User: The target is a DeoR family transcriptional regulator from Lysinibacillus.

Target sequence: MYMIERQHQILQFIRQHKVVKLVTLTKEFNVSMETIRRDVQQLMQDKKIEKFYGGVKYIEPAEGLIDHRLHEQLTEKIAIARACASLVQDGECIFIDSGTTTYQMTPFLLDKEKLTVVTNSLPVAFDLIGSNIEVILLGGKVRHSEKSVTSNEFLFRFEHLNINKAFICASGVSIEKGISDFSLDEAITRKQIISISQKVYVATDSSKFNKDVAIQVCPVDDVDVIITDDALSKKTIQHFSEKGVQIKTVNMA

Starting nanobody, numbered sequentially: QVQLQESGGGLVQPGGSLRLSCAASGFISSIAAMYWVRQAPGEGREWVSVIDWKDGKTYYADSVKGRFTIARDNVKNTLYLLMDSLKSDDTAVYYCAASVFDGGGWPGGLHWGQGTQVTVSS

Reply: Every structure and binding effect discussed here is computed rather than measured.

User: Does the binder variant A32→G + G104→S + G108→T bind more tightly than the starting template?

Reply: Yes, it is predicted to bind more tightly, and becomes the template. In CDR3, G108's backbone hydrogen bond to target Y103 gives way to T108 brushing target P123 and K147. Binder S104 newly grazes target L70, while CDR1 position 32 still skims target L74. Binder W106 gains packing on target G99, and binder F101 loses it on target L70. No single substitution can be credited.

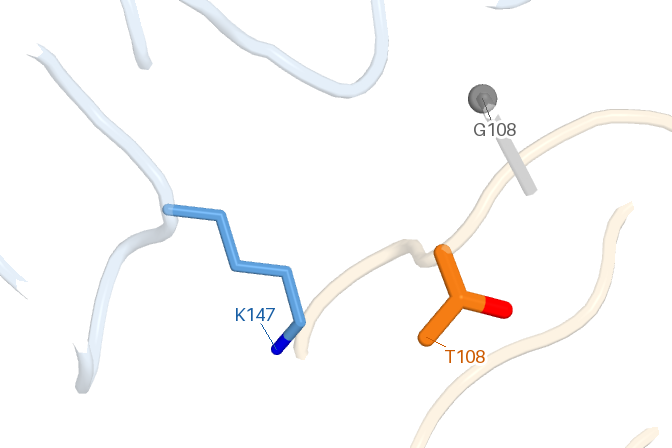
G108→T near target K147, with the old residue gray, the new orange and the target blue. Only one of the repeated predictions is pictured each time, with dashes for its possible hydrogen bonds; only those that persist from model to model count as bonds in the text.

User: Assume Y59→V + G105→Y + L110→V is introduced. Does binding drop?

Reply: Yes, it is predicted to drop sharply, with no reliable pose. In the template, CDR2's Y59 rests against target I78 and A79. CDR3's G105 skims target H71 and T100, and its L110 lies against target D127, making backbone hydrogen bonds to that residue and target Y103. The valines may be too short to preserve the packing.

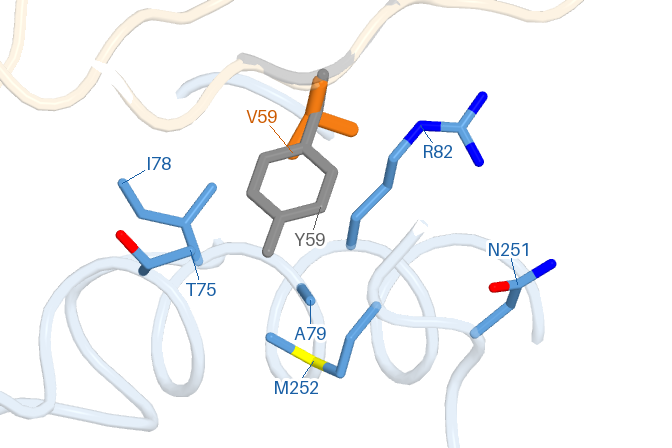
Y59→V overlaid on the template pose, near target I78, A79 and R82.

User: Should G32→F + T108→W be considered a downgrade?

Reply: Yes, a large predicted downgrade. Binder G32 only grazes target L74, as binder T108 does target P123 and K147. Aromatic rings may not fit there, though without a trustworthy pose that remains an inference.

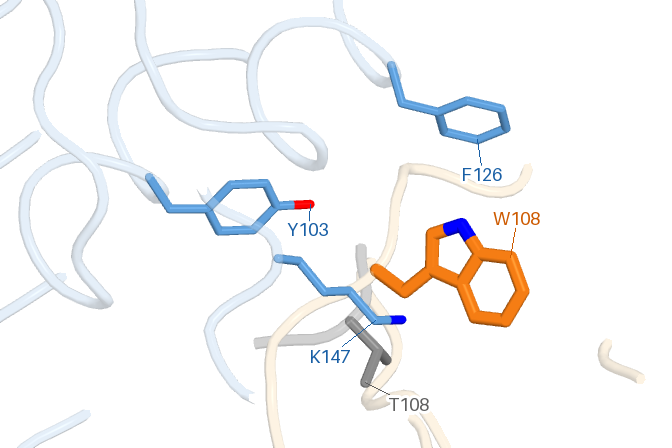
T108→W beside target Y103, F126 and K147.

User: Does the binder variant P107→Y + L110→M retain less affinity than the template?

Reply: Yes, it is predicted to retain far less, and its placement is uncertain. Both substitutions alter CDR3 contacts: binder P107 against target Y103, and binder L110 against target D127. Losing proline's rigidity might also loosen the loop.

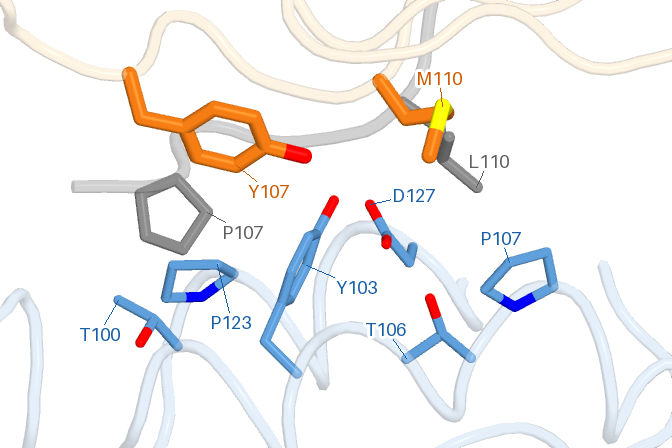
Binder P107→Y + L110→M overlaid on the template pose, near target Y103 and D127.

User: Where does S29→L + V50→P + G109→S stand relative to the template?

Reply: Far behind in predicted binding, with no dependable pose. In the template, CDR1's S29 brushes target Q12 and Q16, CDR2's V50 sits against target I78, and CDR3's G109 skims target Y103 and D127. Proline lacks a backbone hydrogen-bond donor and could distort the start of CDR2, but its effect is not isolated.

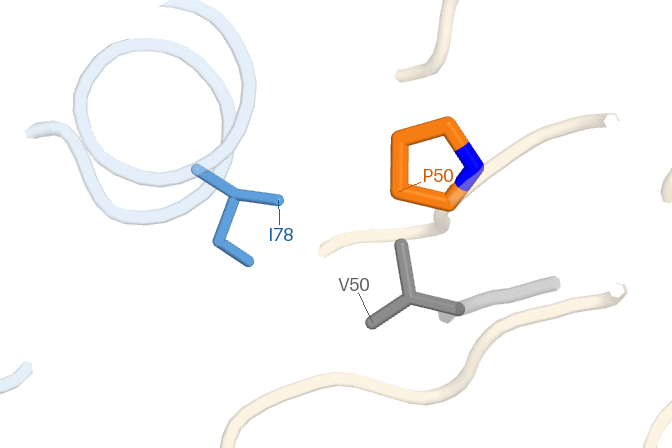
V50→P beside target I78.

User: Does G32→H + Y35→G + W106→V bind more tightly?

Reply: No; modelled binding is far weaker, and no convincing complex emerges. CDR1's Y35 ordinarily hydrogen-bonds to target Q104 and leans on target P107. CDR3's W106 covers target G99, T100, E146 and K147, also bonding to the E146 backbone. Removing both aromatics plausibly strips away much contact surface, and histidine may crowd target L74.

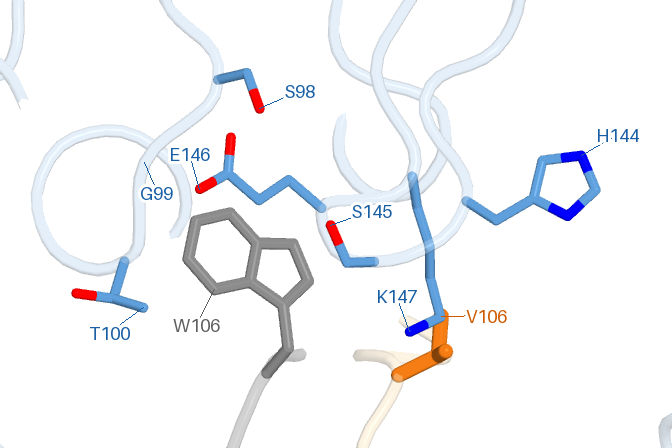
W106→V overlaid on the template pose, near target G99, T100, E146 and K147.

User: With V50→W + D102→T + G105→D, is binding predicted to drop?

Reply: Yes, it is predicted to drop steeply, leaving the pose unresolved. Threonine cannot keep the salt bridge from CDR3's D102 to target K147. The variant also adds bulk where binder V50 meets target I78, and charge where binder G105 grazes target H71 and T100. Any of these could contribute.

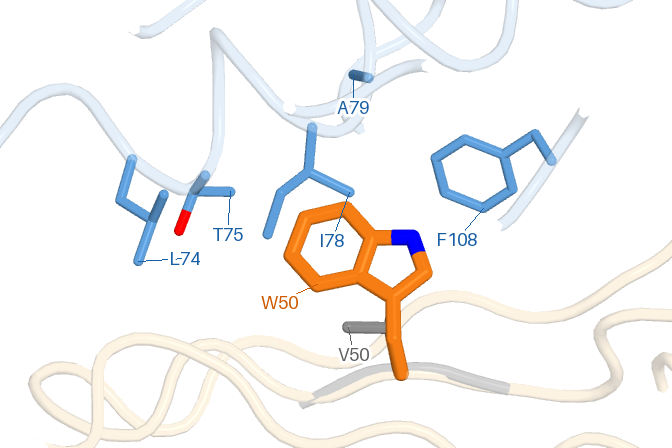
V50→W overlaid on the template pose, near target I78 and F108.

User: Is F27→Y + S29→Y + G105→A a downgrade?

Reply: Yes, a severe computed downgrade, without a credible pose. In the template's CDR1, F27 rests on target Q9 and S29 brushes target Q12 and Q16. These modest contacts do not explain the loss; perhaps CDR3 needs glycine's flexibility at 105.

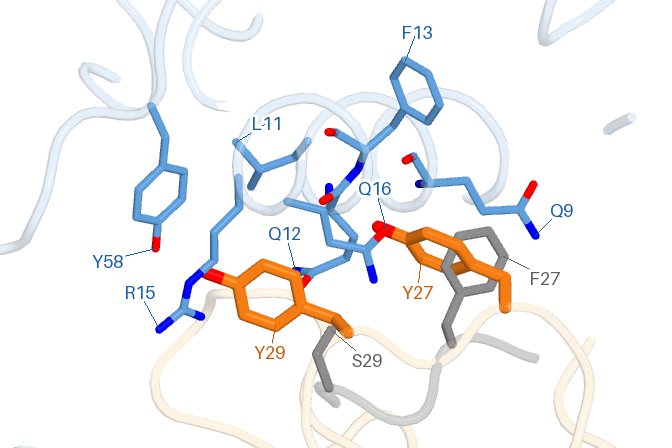
F27→Y + S29→Y overlaid on the template pose, near target Q9, Q12 and Q16.

User: Does F101→Y + G103→S retain less affinity?

Reply: No, it is predicted to hold far more, and becomes the template. CDR3 position 101 trades packing on target L74 for a hydrogen bond to target Q104, whose amide plausibly suits tyrosine's hydroxyl. Binder G103 grazes target H8 and R15, whereas S103 has no lasting contact. The pose shifts, binder F27 leaves target Q9, and binder Y35 loses its own bond to Q104. Either substitution may contribute to the gain.

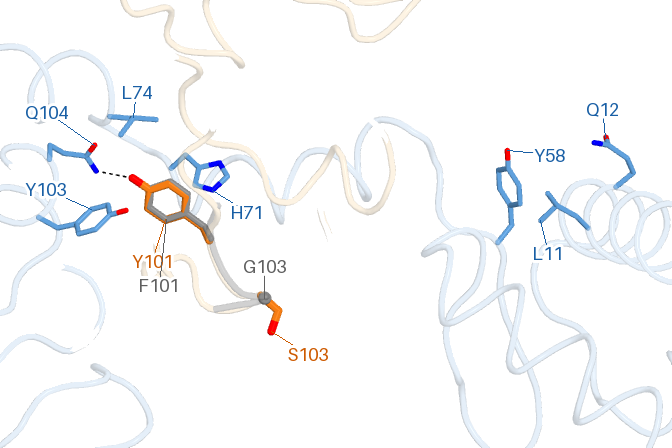
F101→Y + G103→S with target L74, Y103 and Q104.

User: Where does D52→I + G109→D stand against this template?

Reply: Far behind, by prediction. CDR2's D52 touches target L74 and hydrogen-bonds to target T75, including its backbone; isoleucine offers only nonpolar contact with target I78. Binder position 109 goes from skimming target Y103, P123 and D127 to pressing on target F126, and binder Y59 gains target R82. Lost hydrogen bonds, or an acid placed near D127, could be responsible.

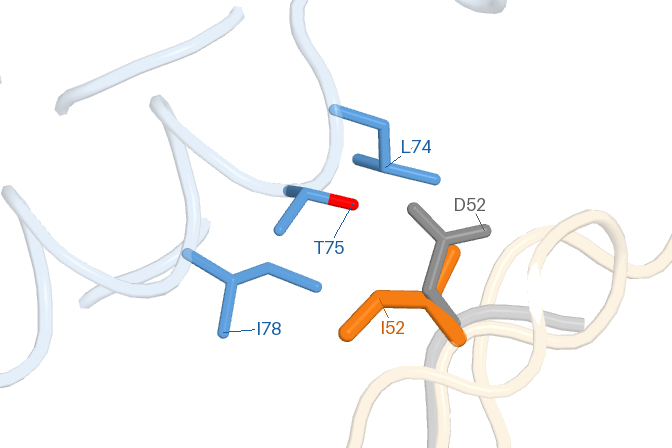
D52→I beside target L74, T75 and I78.

User: Does Y35→F + S104→R bind more tightly?

Reply: No; predicted binding is weaker. Either ring at binder position 35 rests on target P107, and binder R104 merely brushes target S145, where serine has no steady partner. The contacts leave this decline unexplained.

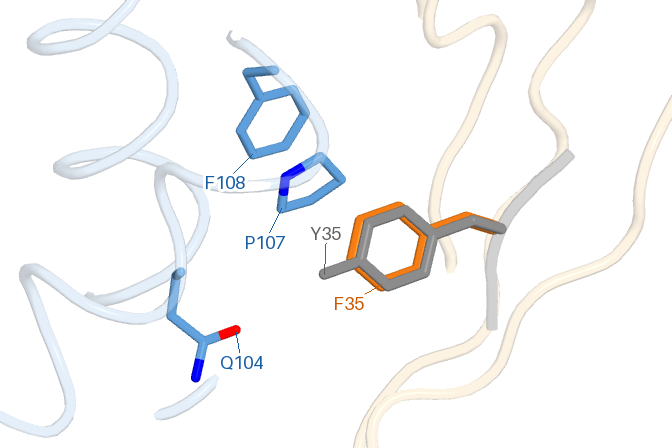
Y35→F beside target Q104, P107 and F108.

User: Suppose I31→T + S99→R is introduced. Does binding drop?

Reply: Yes, it is predicted to drop greatly. CDR1 position 31 stays out of steady contact. CDR3's S99 only grazes target Y103, while R99 hydrogen-bonds to target Y103, Q104 and T106 and forms a salt bridge with target D127. However, the pose shifts. Despite some new packing elsewhere, binder R45 leaves target L110, and binder K57 and Y60 lose hydrogen bonds to target M252 and R82, respectively. Accommodating arginine may cost more than it returns.

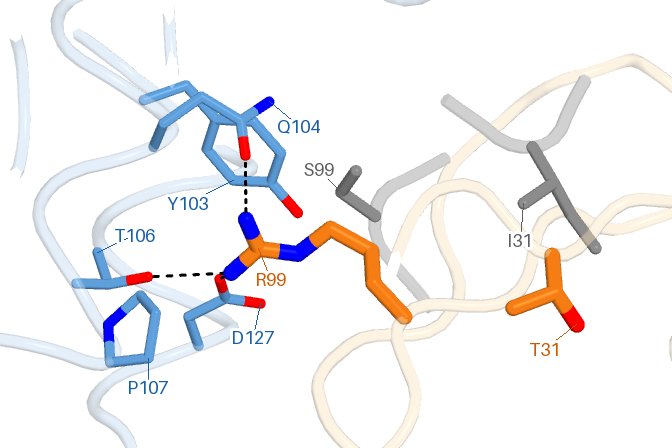
I31→T + S99→R with target Y103, Q104, T106 and D127.

User: Should I31→S + G105→F + L110→W count as a downgrade?

Reply: Yes, a major predicted downgrade. Binder S31 newly grazes target H71, and binder F105 meets target D67. Binder W110 replaces leucine's backbone bond to target D127 with hydrogen bonds to target T106 and D127, and leans on target P107. As the pose shifts, binder Y35 moves from that proline to target I78, and binder R45 loses target L110 and D111. That disruption may outweigh the additions.

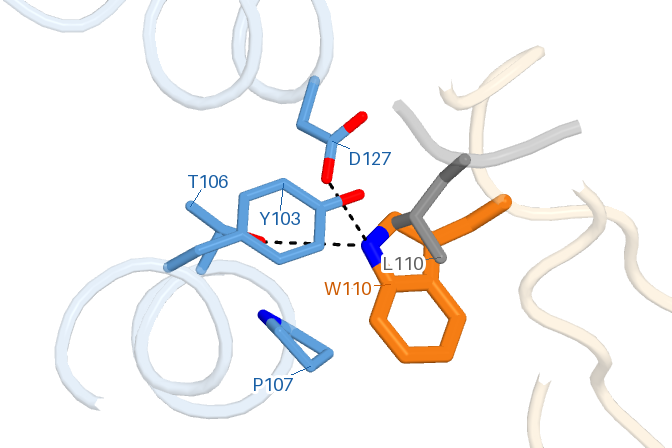
Binder L110→W beside target T106, P107 and D127.

User: Does I31→M + V50→Y + D52→H retain less affinity?

Reply: No, it is predicted to hold more, and becomes the template. Where binder V50 meets only target F108, Y50 also reaches target I78 and R82, hydrogen-bonding to the arginine. Binder H52 keeps contact with target L74 and a hydrogen bond to target T75, adding another to target H71, which binder M31 now brushes. The pose shifts, and binder K57 loses target T75 and M252, while binder Y59 leaves I78. Polar rings plausibly suit this partly polar, partly greasy helix, though no substitution is isolated.

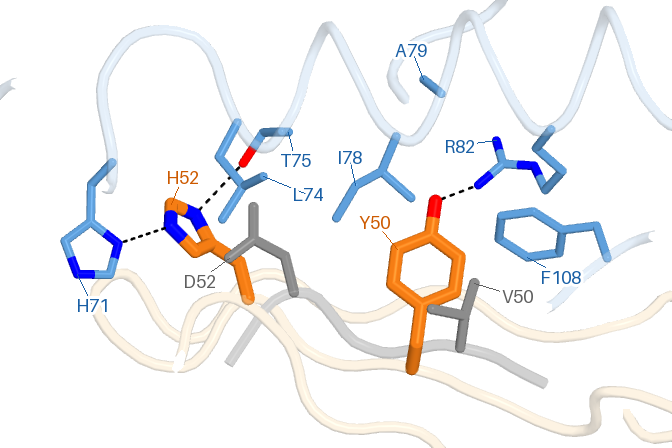
V50→Y + D52→H with target H71, T75, I78, R82 and F108.

User: Which design is best overall?

Reply: This last template, predicted to bind far better than the start. It carries I31→M + A32→G + V50→Y + D52→H + F101→Y + G103→S + G104→S + G108→T.

Final sequence: QVQLQESGGGLVQPGGSLRLSCAASGFISSMGAMYWVRQAPGEGREWVSYIHWKDGKTYYADSVKGRFTIARDNVKNTLYLLMDSLKSDDTAVYYCAASVYDSSGWPTGLHWGQGTQVTVSS

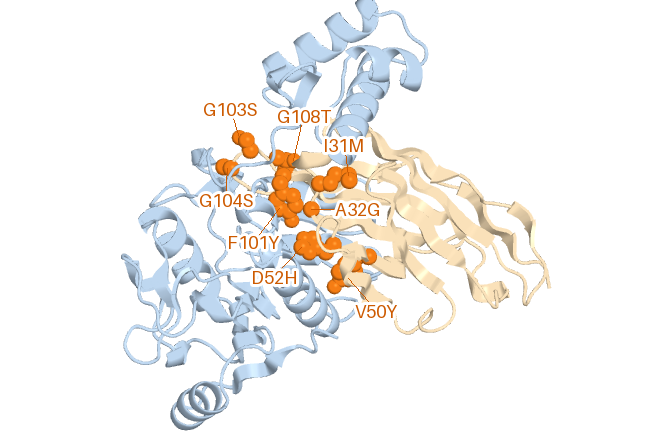
The final complex, with the target pale blue, the binder pale orange and side chains differing from the start as orange spheres.

User: What does this target want from a binder?

Reply: The predictions favor side chains that both pack and hydrogen-bond along the target's helical H71–R82 stretch, as binder Y50 and H52 do. In CDR3, they favor tyrosine at 101 for target Q104, an acid at 102 for target K147, a broad aromatic at 106 over target G99, T100 and E146, proline at 107 against target Y103, and leucine at 110 by target D127. Binder Y35 covers target P107, while framework R45, W47 and W112 together engage target R82, F108, L110 and D111.

They disfavor variants that enlarge binder G32, G105 or G109, shrink binder Y35, Y59 or W106, or remove hydrogen bonding at binder position 52. Bulky residues at binder positions 99 and 110 add local contacts but accompany losses elsewhere. Because the substitutions come in groups, each positional preference remains an inference.